The target was coenzyme PQQ synthesis protein D (PqqD) from Cyanophyceae.

Target sequence: MTSSLKLQIPDHIVYQDIDGELVLLDLNQGVYYGLKDVGKRCWELIAENHDRAGIIEAVAQEYDVSPELLISDLDALFADFTSKGLVTIAE

Starting binder sequence: SIIKEFDTRQEAVDEIFKKIKEKKKLGFKLKSKKNPDPDEKPDQIGLTLRFYYEDDDDDDERLVEEANISYDKKKGKIIMRTDLYYN

Here is the predicted structure of the unmutated complex.
Amino acid sequence: MTSSLKLQIPDHIVYQDIDGELVLLDLNQGVYYGLKDVGKRCWELIAENHDRAGIIEAVAQEYDVSPELLISDLDALFADFTSKGLVTIAE
Amino acid sequence: SIIKEFDTRQEAVDEIFKKIKEKKKLGFKLKSKKNPDPDEKPDQIGLTLRFYYEDDDDDDERLVEEANISYDKKKGKIIMRTDLYYN
Repeated sequence: MTSSLKLQIPDHIVYQDIDGELVLLDLNQGVYYGLKDVGKRCWELIAENHDRAGIIEAVAQEYDVSPELLISDLDALFADFTSKGLVTIAE
Repeated sequence: SIIKEFDTRQEAVDEIFKKIKEKKKLGFKLKSKKNPDPDEKPDQIGLTLRFYYEDDDDDDERLVEEANISYDKKKGKIIMRTDLYYN
């Protein structure tokens, strides 16, 4: 994963928190996703324009997870978001 | 079928989330069907939502409602067609 990674949410991805689950809809592909816990938090931070380093730091403070495992898991999550077309790489 | 029409994408999106919230409160599960023609114009919407009742049984889920949302070029409107399945 490259340093300074920043992700953006395309305008055809709409989302809303429904009873603790963040519901994502891809209006072009017609696909639904649900996010909870760490995944939901990561999405919120992406939507607030935080970069990778900021997201890792925030999640590390908020969740009781070893730093090495966290970085690996979050990078896999970011790759998954990207591969599904839910986010694009900014800049 | 129940038909609703919308003038704007935001109106349709608001109704979609309202429907999802209502069905989730009733305990229904949501699944989506991938758009078979995703290269349709970006200003169009193509979405099929399916809501299932999950029985205590382990057998299967039962489809109770399907909402198809699409753009009608002739009317210049977004159409939501809802089909109800009762058993």

All complex structures were predicted, and every effect on binding was judged from their computed interfaces rather than measured.

With Q44E in place, the binder was predicted to outperform the starting design. In a binder loop, Q44 had only grazed target N28, and E44 made no persistent contact with the target. The contacts therefore did not explain the benefit of replacing an amide with a carboxylate. The variant became the template, the design on which subsequent substitutions were made.

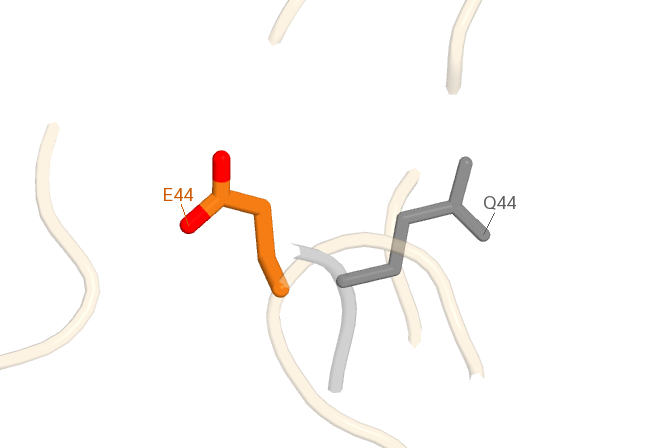
Q44E, with no target residue near enough to draw; close-ups show the old side chain in gray, the new one in orange and target residues in blue. Throughout, dashed lines are the polar contacts of just the one model drawn; a bond that most other predictions lack is treated as absent in the text.

Modelling of L47Q indicated severely impaired binding. L47, on the binder's third strand, had rested against target G30, whereas Q47 only brushed target L27 and N28. Binder F17 and I20 both lost target L25, and binder R9 lost target L27. A polar amide probably could not replace leucine in supporting this hydrophobic cluster, and the template was retained.

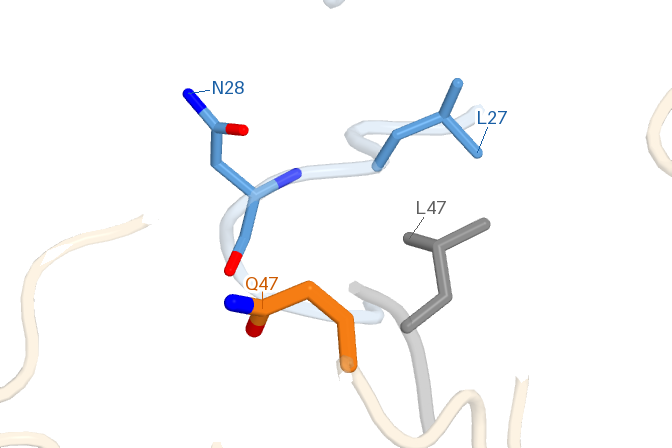
L47Q with target L27 and N28, the old binder superposed on the new pose.

Computed against the template, I45M was strongly negative for binding and was discarded. Both side chains at this loop position contacted target L27. Binder S32 gained a hydrogen bond to the backbone of target G30, but binder N35 lost its bond to the backbone of target N28, and binder I20 and S32 lost packing against target V23 and Y32, respectively. Hydrophobicity alone thus seemed insufficient, and the branched isoleucine may have held the loop better than flexible methionine.

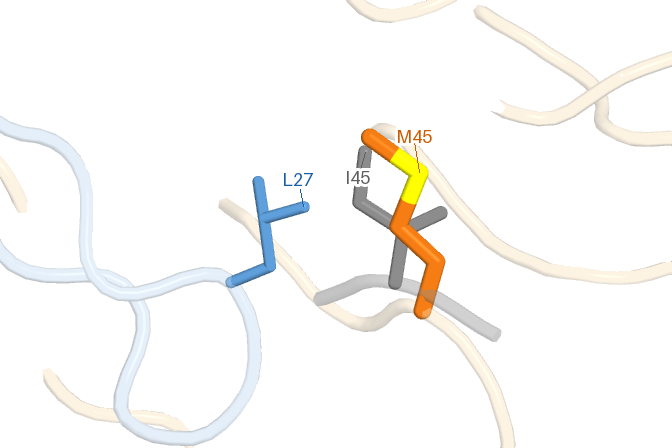
I45M with target L27.

Introducing R9K produced a decline in predicted binding. On the binder's first helix, R9 had both hydrogen-bonded to the backbone of target D11 and lain against target L27. Lysine preserved the charge and the hydrogen bond but lost L27, while binder loop contacts around target N28 and Q29 rearranged. The longer arginine, with its flat guanidinium group, was probably better able to serve both partners, and it was kept.

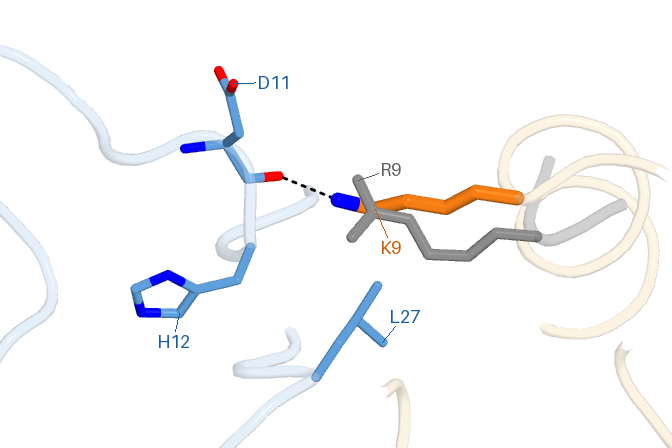
R9K with target D11, H12 and L27.

Following K34P, predicted binding was enhanced. Proline in this binder loop maintained the contact that lysine had made with target V31, and the only change elsewhere was that binder I20 lost target V23. With no contact added, the gain may have come from restricting the backbone beside binder N35, which hydrogen-bonded to the target's N28–Q29 loop. K34P was carried forward.

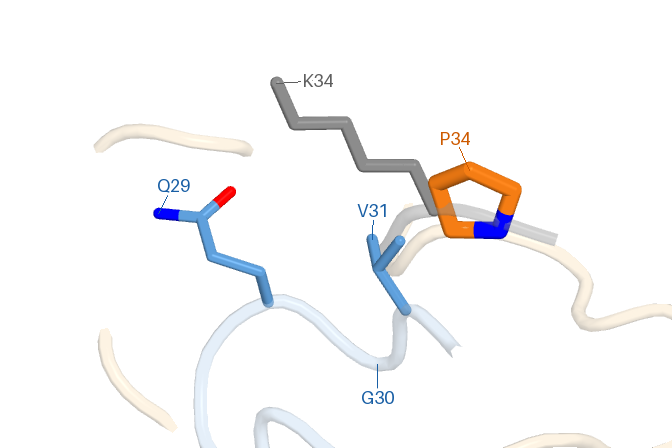
K34P with target Q29, G30 and V31.

With G46K in the next step, the binder was predicted to fall far short of the template. The backbone hydrogen bond between this loop position and target L27 survived, but the lysine side chain found no partner. Binder K41 lost target N28, although several contacts appeared elsewhere. These changes did not readily account for so large a penalty; the loop may have required a conformation most accessible to glycine, which was retained.

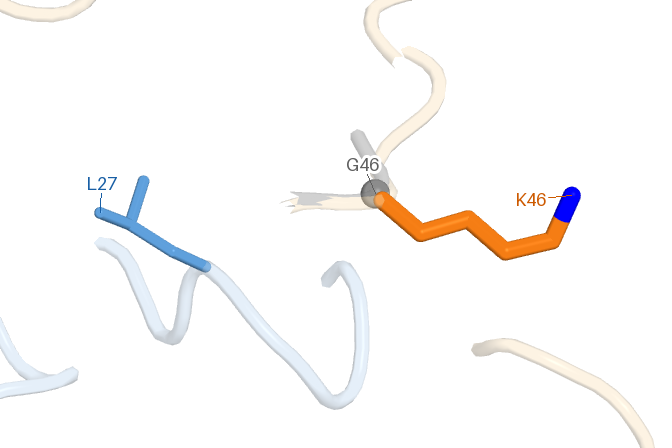
G46K with target L27.

The model for K25R showed essentially unaltered binding. K25, on the binder's first helix, had made only marginal contact with target D19. Arginine formed a salt bridge with that residue, and binder I20 regained target V23. An ion pair at the rim may have contributed little because water competes for both charges. The substitution was not adopted.

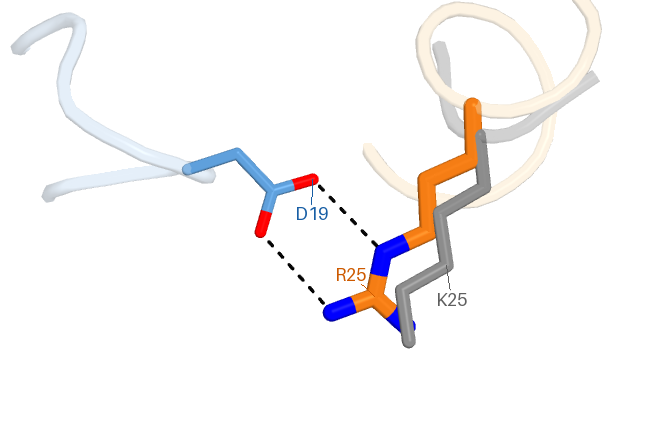
K25R with target D19.

Relative to the template, the computed effect of V13H was strongly negative. V13, on the same helix, had sat against target V14, and histidine reached both V14 and L27 of the target. Despite some new contacts elsewhere, binder R9 lost target L27, and binder K41 and P42 lost target N28. The larger, polar ring probably crowded a nonpolar site suited to valine, so the template was unchanged.

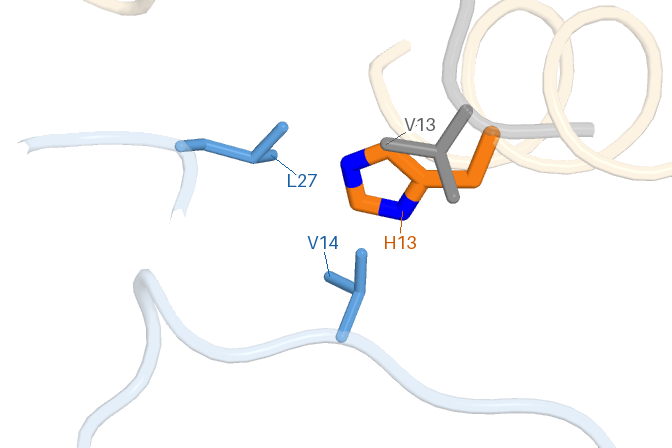
V13H with target V14 and L27.

Introducing L47Y brought a steep decline in predicted binding, and it was rejected. Tyrosine kept the leucine's contact with target G30 and added target L27. However, binder F17 and I20 again lost target L25, which instead met binder I16, and binder N35 lost its hydrogen bond to target N28. Together with L47Q, this suggested that the cluster around target L25 depended on both the size and the aliphatic character of leucine.

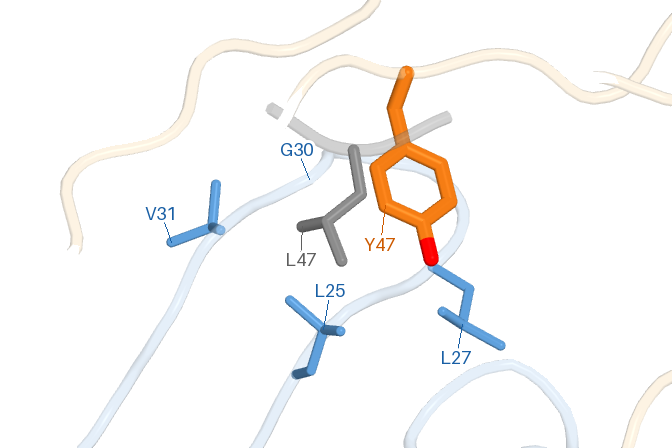
L47Y with target L25, L27, G30 and V31.

After K24M, modelled binding was about the same. On the binder's first helix, methionine exchanged the lysine's salt bridge with target E21 for a nonpolar contact with target V23. The two interactions appeared to be of similar value, implying that a positive charge was not essential here. Lysine remained in the template.

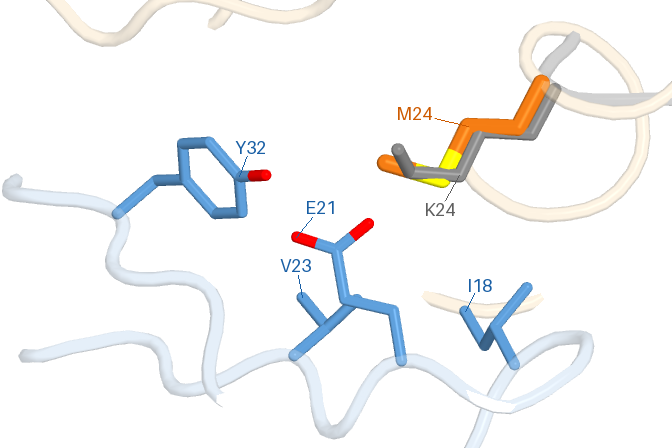
K24M with target I18, E21, V23 and Y32.

With L30I, the binder was predicted to surpass the template. Both isomers, on the binder's second strand, lay against target Y32. The contact gains came from the neighboring helix, where binder I20 now reached target V23 and Y32, and binder K24 reached target I18. Isoleucine is β-branched and favors strand conformations, and its shape may have let the helix settle more closely on the target. This variant became the template.

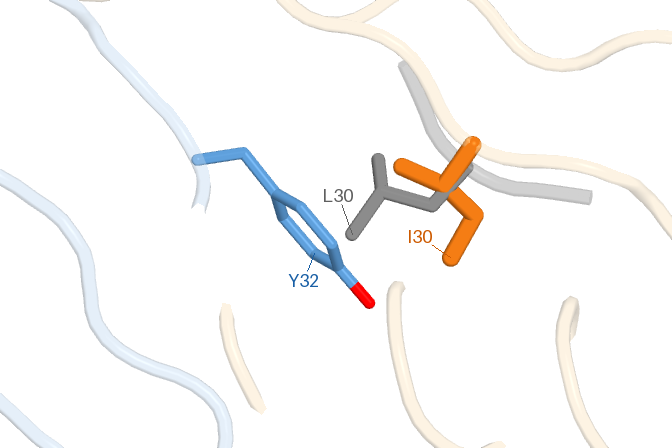
L30I with target Y32.

Modelling of K24W pointed to impaired binding. Lysine had contacted target I18 and formed a salt bridge with target E21. Tryptophan gave up both interactions and leaned against target E21 and V23, while binder I20 lost its recently gained contacts with target V23 and Y32. Since methionine had been tolerated on the previous template, the bulky, rigid indole was a likelier cause than the loss of charge. Lysine was kept.

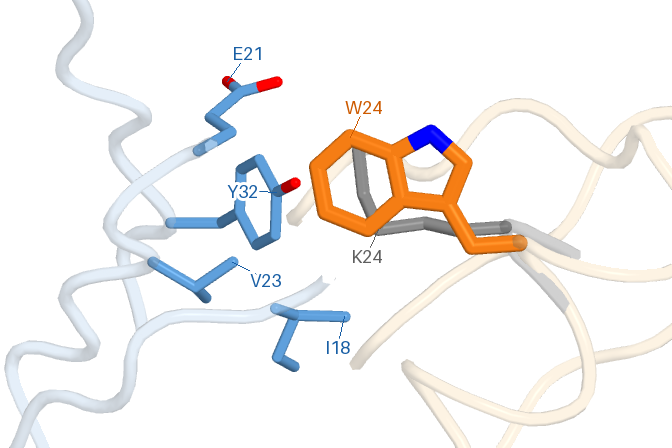
K24W with target I18, E21, V23 and Y32.

In the computed comparison, K24P was strongly negative for binding and was also set aside. Proline lost the interactions with target I18 and E21 and formed no lasting replacement. It lacks a backbone amide hydrogen as well, and so may have distorted the binder helix. Across the variants at this position, a long, flexible side chain appeared to fit best.

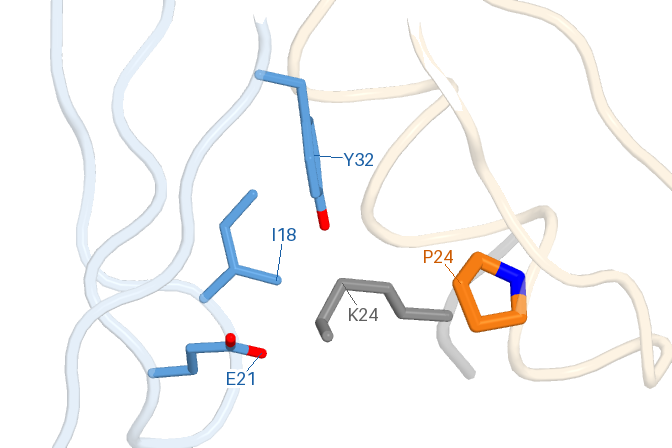
K24P with target I18, E21 and Y32.

Introducing S32W caused a large drop in predicted binding. On the binder's second strand, S32 had contacted target V31 and Y32 and hydrogen-bonded to the Y32 backbone. Tryptophan still touched both residues and added target G30, but the hydrogen bond moved to the G30 backbone. Binder P34 lost target V31, and binder L47 shifted from target L25 and G30 to L27. The indole probably forced apart a closely fitted region, and serine was retained.

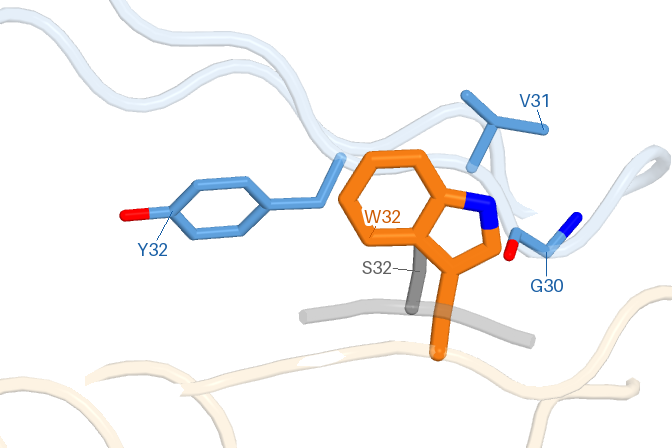
S32W with target G30, V31 and Y32.

Following L47R, predicted binding was greatly reduced. Leucine had by now engaged both L25 and G30 of the target, whereas arginine only skimmed target Q29 and G30. Binder I20 lost target L25, as it had with glutamine and tyrosine, and binder P34 and N35 lost their respective links to target V31 and N28. A long, charged side chain was presumably ill suited to this nonpolar site, and leucine stayed.

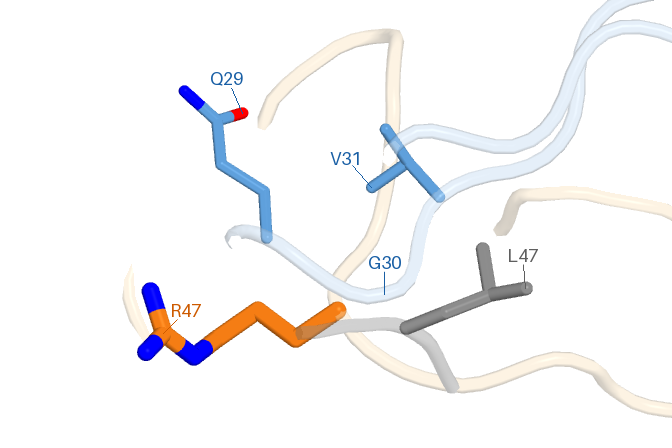
L47R with target Q29, G30 and V31, the old binder superposed on the new pose.

With N35T, the binder was predicted to underperform the template. Threonine preserved the main-chain hydrogen bond from this binder loop to target Q29, but lost the packing against Q29 and the hydrogen bond to the backbone of target N28. The shorter, branched side chain probably lacked the reach of the asparagine amide, so the substitution was not kept.

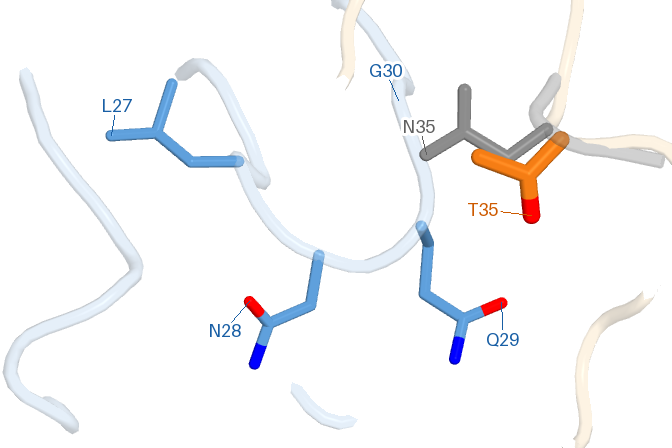
N35T with target L27, N28, Q29 and G30.

The best design overall combined Q44E, K34P and L30I. It was predicted to bind far better than the starting design, with a confidently modelled interface.

Final binder sequence: SIIKEFDTRQEAVDEIFKKIKEKKKLGFKIKSKPNPDPDEKPDEIGLTLRFYYEDDDDDDERLVEEANISYDKKKGKIIMRTDLYYN

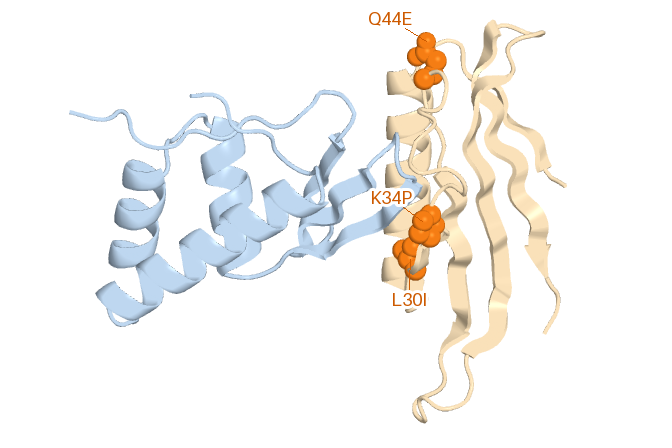
The final complex, with the target in pale blue, the binder in pale orange and the side chains that differ from the start as orange spheres.

The predictions favored a binder that covered the target's nonpolar strand residues V14, I18, V23, L25 and Y32 with closely fitting hydrophobic side chains. Binder V13, F17 and I20 supplied these from the helix, and I30, L47 and L49 from the strands, although F17, I20 and L49 were never varied. Leucine was preferred at binder position 47 over polar, aromatic and charged replacements, valine over histidine at 13, and isoleucine over leucine at 30.

Along the target's L27–Y32 segment, the models favored backbone hydrogen bonding by a small serine at binder position 32, asparagine at 35 and glycine at 46, supported by proline at 34 and isoleucine at 45. Arginine was preferred at binder position 9, where it spanned target D11 and L27, and glutamate at 44 helped without an evident partner. Binder position 24 accepted flexible lysine or methionine, while a salt bridge from position 25 to target D19 brought no predicted gain. The predictions argued against added bulk at binder positions 13, 24, 32, 46 and 47, against proline in the helix at 24, and against new contacts made at the expense of the packing around target L25 and L27.